Researcher: How does a binder grip a surface where acidic side chains lie among aromatic rings, so that covering the rings risks burying unpaired charges? The target is the Eaf protein from a Salmonella phage.

Target sequence: MSNIDKLNDHELVDLKRDIERELKRRAEGPKITTYYVVSCITDAQHFTDMDCALRCLKRVTEDLMEWVAESPENRDYVNRCTGIVGAKLQVEEMNLDHFNMCVAEKYFDDICYPPETAQ

Starting minibinder: SNLPVPRQVTVNVNLKVEDPNEVEDVSVKVLNENAELVEVQELQVGKKLFAKVTLLVDEEIADKQVYKVEVDVDGEKYEARFLAKDQFVTAKKV

Modelled complex:
């Protein structure tokens, strides 16, 4: 498919039908699961467990505070950022098959943020 | 043409070093069999040091795998795992 405006009306109808069929298949198709992303200015980490993600969020926030306090250069860098400066937690979606591959390949960072403070 | 369509996959690997100014050598090794290392650029932003890693991979499989790189920073080994869509990843000490 090189240019949509070069398709005749029959070809356009066929393309629309194909698109609608694919969207319907995706809506009825593979299961979707969620995972968690903790990010800040120049960092991103991914989690299967919300508690691990929350522990990461706390640590990243504390690290950012320390980094900003360490020097005028670091503070100046933050002042030049025009987007989200603080740490944030986001919920994302992916296909279950893709998620299972990610787990098997150790893509997620849960092990780095174990429960440490039972006390 | 029936030739495979190559795609570049780029990520910024945050090295989490204590002092970027003390770092002398950074090297990267790609662990995936179906991806080739094309370029590594060291980028310093304030007190943060990144390795910007560019890989070459076939377009058909680019979004179907987890990329794995090993980063050596002055003899200290780190690893990073990322998807083609990721812009940043944090290296973890091995």
């Amino acid at each position: 498919m090189s240019n949509i405006d070069k398709l005749n009306d029959h070809e356009l109808v066929d393309l629309k039908r194909d698109i609608e069929r694919e969207l319907k298949r995706r809506a009825e198709g593979p299961k979707i699961t969620t995972y968690y992303v903790v990010s800040c200015i120049t960092d991103a980490q991914h989690f299967t467990d919300m508690d691990c993600a929350l522990r990461c969020l706390k640590r990243v926030t504390e690290d950012l505070m320390e980094w900003v306090a360490e020097s005028p250069e670091n503070r100046d860098y933050v002042n030049r950022c025009t987007g989200i400066v603080g740490a944030k937690l986001q919920v994302e979606e992916m296909n279950l098959d893709h998620f299972n591959m990610c787990v098997a390949e150790k893509y997620f960072d849960d092990i780095c943020y174990p429960p440490e403070t039972a006390q | 043409s029936n030739l495979p369509v190559p795609r570049q996959v780029t990520v910024n690997v945050n090295l989490k070093v204590e002092d970027p100014n003390e770092v002398e050598d950074v090297s990267v090794k790609v662990l995936n069999e179906n991806a080739e290392l094309v370029e590594v650029q060291e980028l310093q932003v304030g007190k943060k040091l990144f390795a910007k890693v560019t890989l070459l991979v076939d377009e058909e499989i680019a979004d179907k795998q987890v990329y794995k790189v090993e980063v050596d920073v002055d003899g200290e080994k780190y690893e990073a795992r990322f998807l083609a869509k990721d812009q940043f990843v944090t290296a973890k000490k091995v």

Modeller: It has to balance nonpolar packing with polar partners. Every effect on binding here is a computed judgement of a predicted structure, and nothing is measured.

Researcher: Suppose the binder gets K68→E, L83→R and T90→R. On the target, K68 pairs with E105, L83 rests against H98, C102 and Y107, and T90 hydrogen-bonds to D43. What happens?

Modeller: Predicted binding decreases. R83 hydrogen-bonds to target Y35 and Y107, and R90 pairs with D43, but E68 has no steady partner. Losing a salt bridge and nonpolar packing may outweigh those gains.

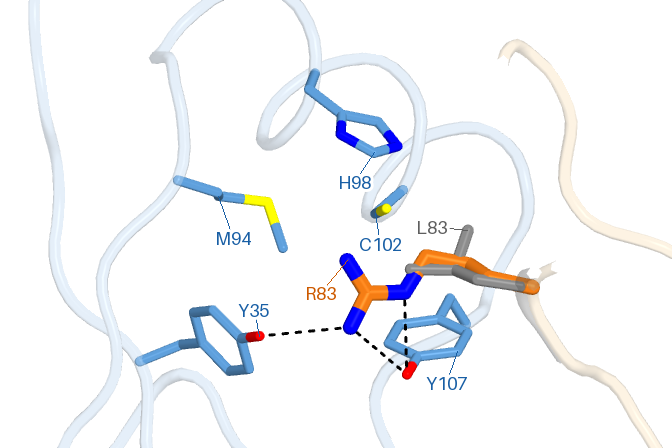
L83→R near target H98, C102 and Y107, with the old side chain gray, the new orange and target residues blue. In every panel, a dashed line is a polar contact in that particular model; the description keeps to bonds found in a majority of the models.

Researcher: What's the verdict on F88→H? The phenylalanine lies against target T42 and D43.

Modeller: Favourable: modelled binding improves, making this the working design. H88 only grazes the target, but binder K16 gains a salt bridge to target D63, and binder T90 bonds backbone to backbone with target A44. A smaller ring may let the strands settle together.

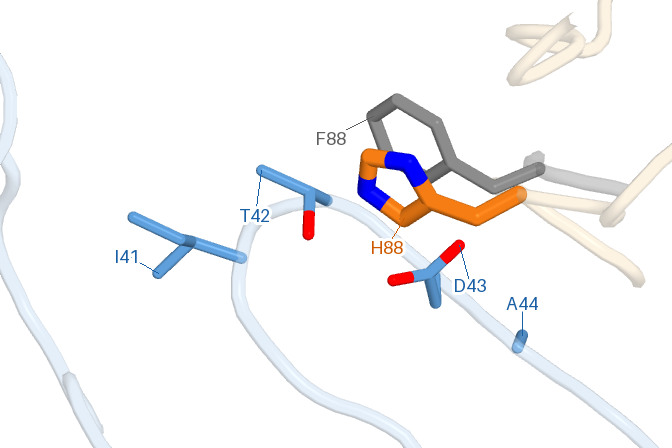
F88→H beside target I41, T42, D43 and A44.

Researcher: What do V45→I, K85→E and H88→Q do? V45 touches target W67 and Y77, K85 hydrogen-bonds to target Y35, and H88 has those glancing contacts.

Modeller: They strengthen predicted binding, and all carry forward. I45 adds a backbone hydrogen bond to W67, Q88 bonds to the target backbone at C40 and D43, and E85 loses steady contact. The new bonds may help, though no single mutation can be credited.

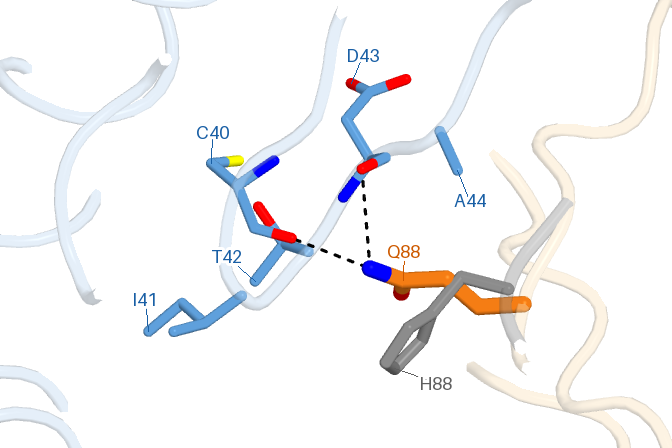
H88→Q beside target C40, D43 and A44.

Researcher: What's the effect of I45→H with K92→E? I45 sits against target W67 and Y77, while K92 pairs with target D109 and touches C112.

Modeller: None is predicted, so neither is kept. H45 retains the backbone bond and Y77 contact. E92 hydrogen-bonds to target Q45, perhaps offsetting its lost salt bridge.

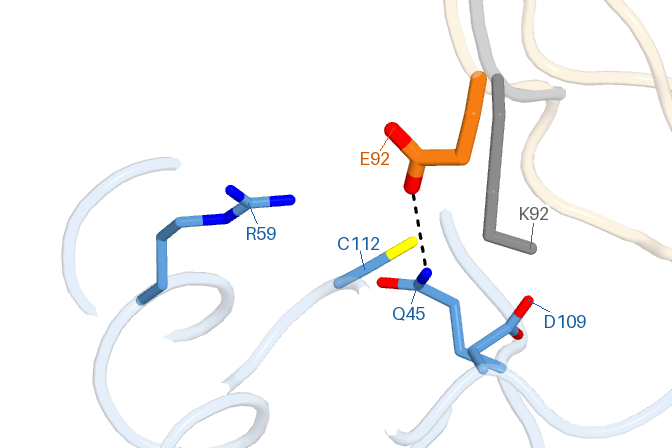
K92→E near target Q45, D109 and C112.

Researcher: Suppose we introduce I45→W, L83→N and Q88→W. On the target, I45 meets W67 and Y77, L83 meets C102 and Y107, and Q88 meets C40, D43 and A44.

Modeller: Expected binding decreases sharply. The binder docks differently, with both tryptophans against target I111 and N83 disengaged. The bulky rings may not fit the earlier arrangement.

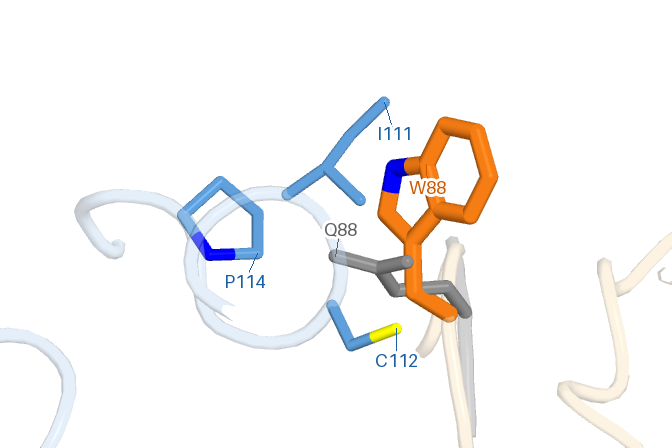
Q88→W near target I111, C112 and P114, with the earlier binder superimposed.

Researcher: What's the verdict on I45→V, Q88→F and V94→Q? I45 touches the target's W67 and Y77, Q88 bonds to its backbone, and V94 has no steady partner.

Modeller: Neutral. Predicted binding is about the same, so the working design stands. V45 touches Y77, and F88 lies against target T42 and D43. Both are starting residues, which cautions against calling I45 or Q88 essential.

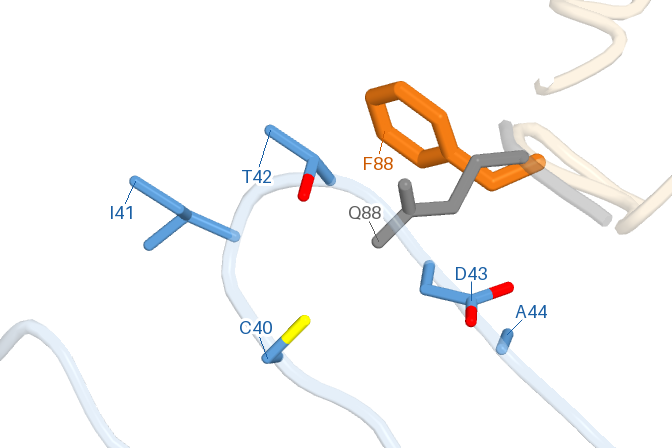
Q88→F beside target C40, T42 and D43.

Researcher: What does L83→Q do alone? This loop leucine rests on target C102 and Y107.

Modeller: It weakens modelled binding. Q83 hydrogen-bonds to target H98 and Y107 but leaves C102. Those bonds probably fail to repay the cost of stripping water from an amide.

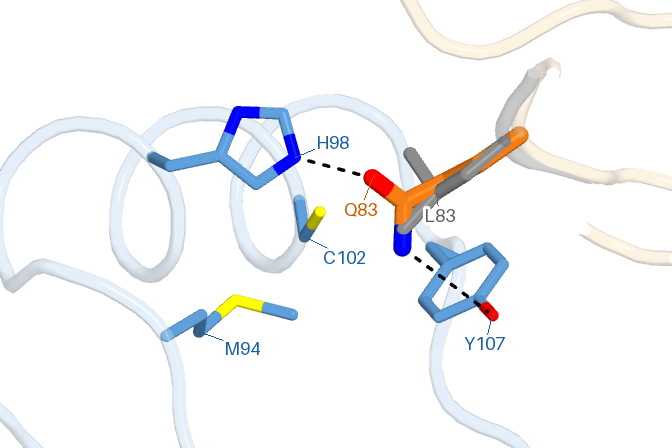
L83→Q among target H98, C102 and Y107.

Researcher: Sum up N14→K, P20→A and D63→N. N14 bonds to target T42's backbone, P20 has no steady partner, and binder D63 brushes target H98.

Modeller: A slight predicted decline. N63 makes a backbone hydrogen bond to H98. K14 pairs with target D43 while binder K16 loses that pairing, suggesting the lysines compete.

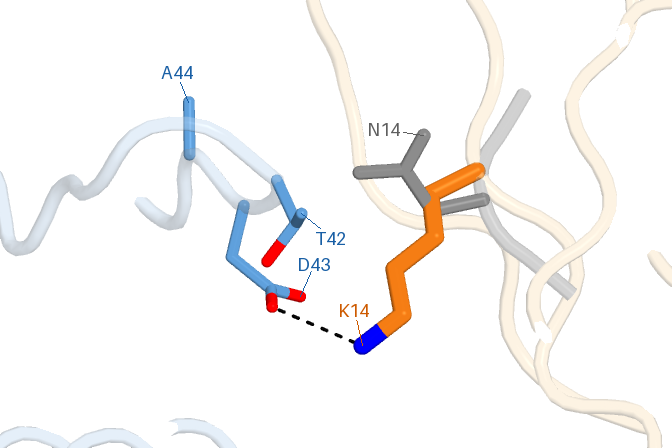
N14→K beside target T42, D43 and A44.

Researcher: What happens with K68→R? The lysine lies along target E105 and forms a salt bridge with it.

Modeller: Computed binding stays put, and the lysine remains. R68 has no lasting contact, but binder V66 gains a backbone hydrogen bond to E105, which may compensate.

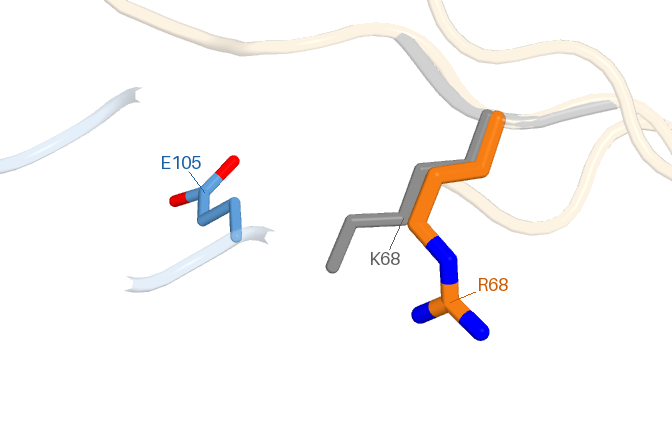
K68→R near target E105.

Researcher: What's the verdict on N14→K, E24→D and E79→L? Only N14 steadily engages the target, at T42's backbone.

Modeller: Unfavourable, with weaker predicted binding. K14 again takes target D43 from binder K16, possibly at a cost. D24 and L79 stay off the interface, though indirect effects are possible.

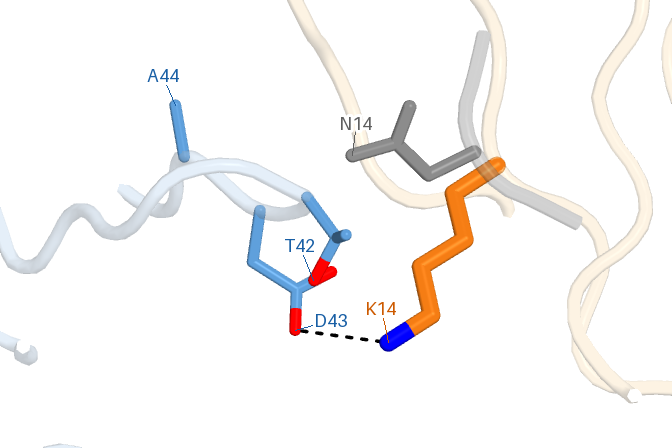
N14→K with target T42, D43 and A44.

Researcher: What do Q65→Y and L83→F do? Q65 grazes target M101, and L83 sits on target C102 and Y107.

Modeller: They greatly weaken expected binding. Y65 has no steady partner. F83 additionally reaches target H98 and M101, but binder V66 loses C102 and Y107. The ring may crowd out its neighbour, although this variant doesn't isolate it.

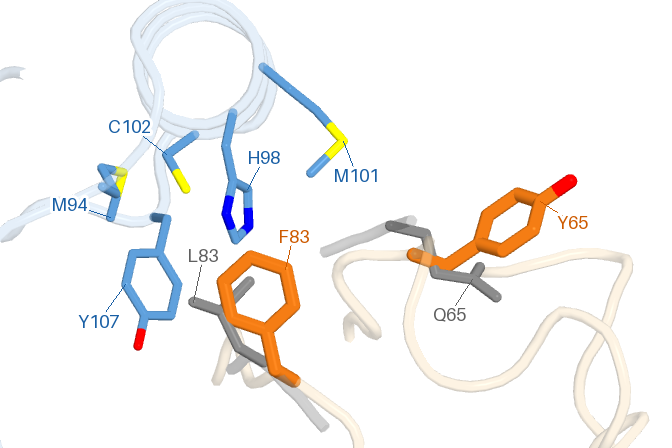
L83→F and Q65→Y near target H98, M101, C102 and Y107.

Researcher: Briefly, what about N14→H, K47→D and F82→D? On the target, N14 bonds to T42, K47 leans on E70 and F82 brushes Y107.

Modeller: A steep predicted decline. The binder cannot be placed reliably, so new contacts are unknown. D47 might repel E70, and a charge replacing the strand's F82 might disturb the binder's fold.

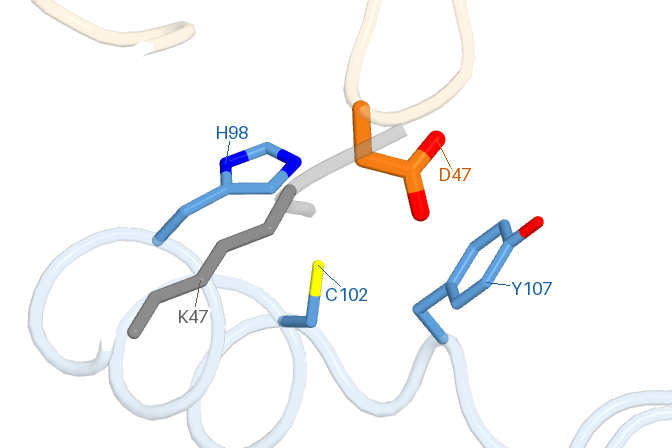
K47→D with target H98, C102 and Y107, the earlier binder superimposed.

Researcher: Suppose we introduce I45→D, F50→L and D63→E. I45 meets target W67 and Y77, F50 covers target T42, and binder D63 skims target H98.

Modeller: Predicted binding decreases. L50 and E63 keep similar contacts, while D45 hydrogen-bonds to Y77 and leaves W67. A carboxylate probably suits this aromatic patch poorly.

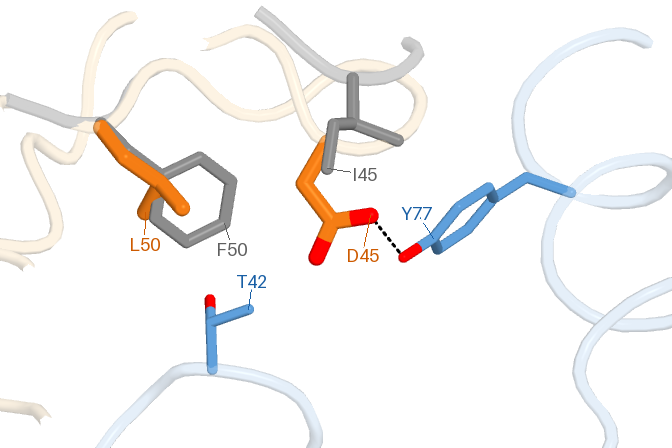
I45→D and F50→L near target T42 and Y77, with the earlier binder superimposed.

Researcher: What's the verdict on N34→D and L43→R? Neither the loop asparagine nor the strand leucine touches the target consistently.

Modeller: Mildly favourable: modelled binding improves slightly, and both join the working design. R43 just reaches target Y77, D34 remains unengaged, and binder N14 gains a hydrogen bond to target D43. These small shifts don't clearly explain the gain.

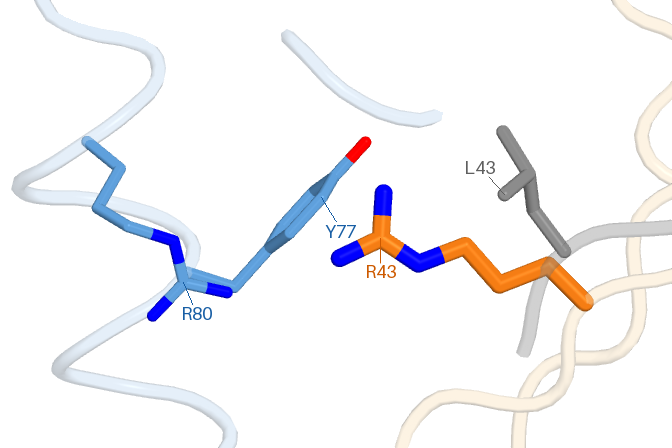
L43→R near target Y77 and R80.

Researcher: What does N14→K do alone? The asparagine now bonds to target D43 and the backbone of T42.

Modeller: It weakens predicted binding severely. K14 pairs with D43, but binder K16 loses its bridges to target D43 and D63, and binder F50 leaves T42. Other variants tolerate losing either bridge, so the combined disruption may be what matters.

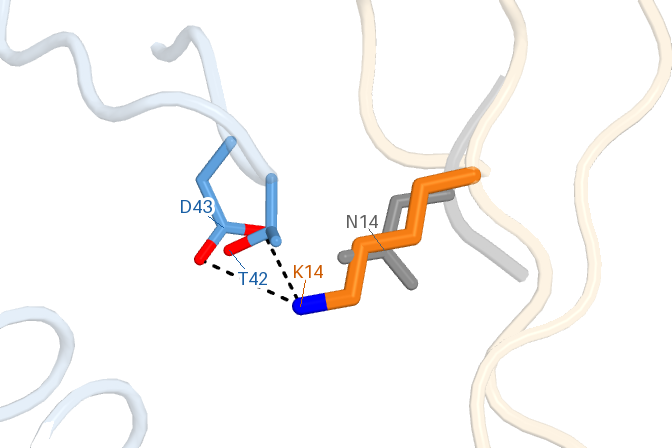
N14→K beside target T42 and D43.

Researcher: What's the effect of A51→V with K52→D? Neither strand residue has a steady target partner.

Modeller: None, by prediction, so they are dropped. Neither replacement engages the target, which probably explains the tolerance.

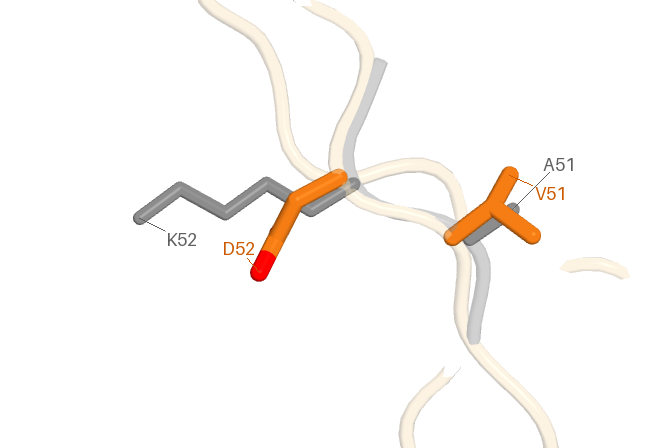
A51→V and K52→D, with no target residue close enough to draw.

Researcher: What happens with I45→H alone? The isoleucine lies against target W67 and Y77, with a backbone bond to W67.

Modeller: Expected binding stays put, and isoleucine is retained. H45 preserves all those contacts, so its ring can apparently do the same job.

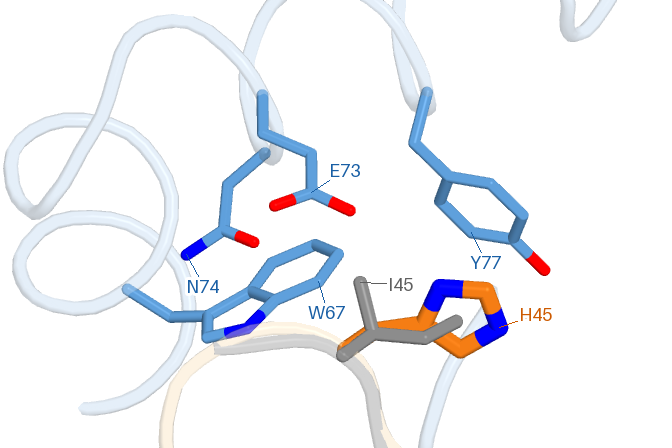
I45→H near target W67, N74 and Y77.

Researcher: What's the verdict on N2→L, V30→P and K52→D? None has a lasting target contact.

Modeller: Neutral. Computed binding is essentially unchanged, and none is kept. The replacements also lack partners. Binder R7 and Q8 now meet target R17, without evident net benefit.

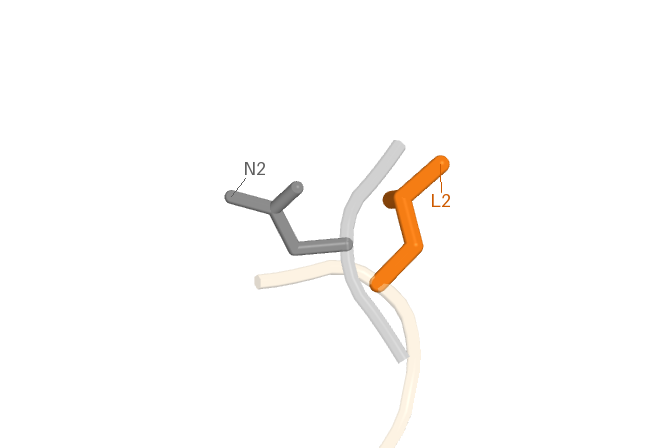
N2→L with the earlier binder superimposed and no target residue nearby.

Researcher: What does G46→K do? This loop glycine lightly touches target W67 and N74.

Modeller: Nothing notable; predicted binding holds steady, so glycine stays. K46 lies against target W67 and Y77 and makes a backbone bond to W67, while binder I45 loses its packing there. One contact seems to replace another.

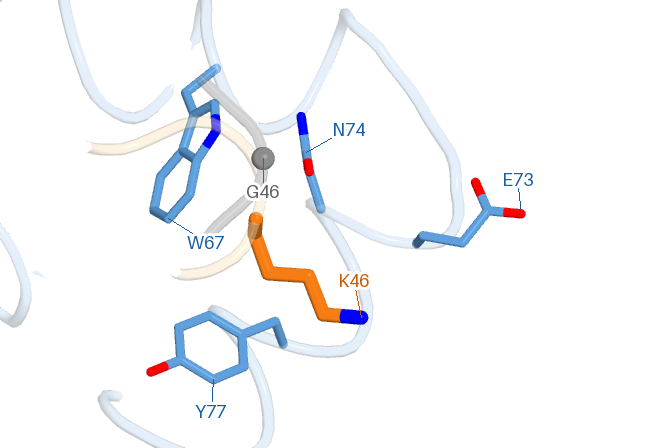
G46→K near target W67, N74 and Y77, with the earlier binder superimposed.

Researcher: Which design comes out best overall?

Modeller: The working design carrying N34→D, L43→R, V45→I, K85→E and F88→Q. It is predicted to bind far better than the start, with a confidently modelled interface.

Final sequence: SNLPVPRQVTVNVNLKVEDPNEVEDVSVKVLNEDAELVEVQERQIGKKLFAKVTLLVDEEIADKQVYKVEVDVDGEKYEARFLAEDQQVTAKKV

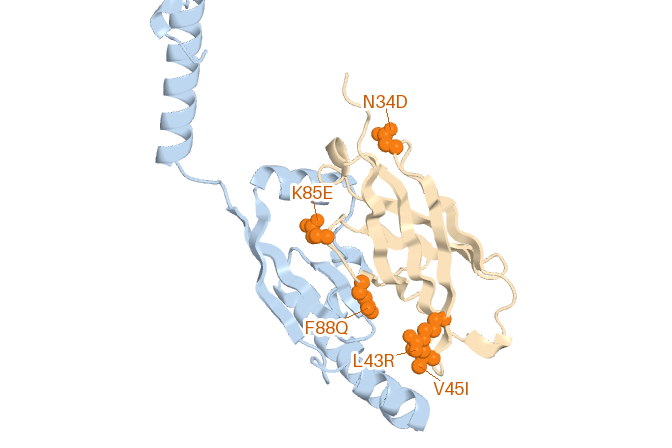
The final complex, with the target pale blue, the binder pale orange and side chains that differ from the start as orange spheres.

Researcher: So what does this target want from a binder?

Modeller: Along target T42, D43 and A44, the predictions favour a polar network: a neutral amide at binder 14, lysine at 16 bridging target D43 and D63, and threonine at 90 bonding to the target strand. Binder F50 adds packing. At binder 88, histidine beats phenylalanine in isolation, and glutamine fits without being clearly required.

On target C102 and Y107, they favour modest aliphatic side chains, binder V66 and L83, with binder D86 bonding to the tyrosine. Target W67 and Y77 accept isoleucine or histidine at binder 45. Binder K48, K68 and K92 pair with target D63, E105 and D109 respectively, though the latter two bridges appear dispensable.

The clearest things to avoid are lysine at binder 14 and glutamine at 83. Variants with other replacements for L83, or with aspartate or tryptophan at 45, also fare worse in prediction, though always alongside other mutations. A new contact has to be weighed against the contacts it displaces.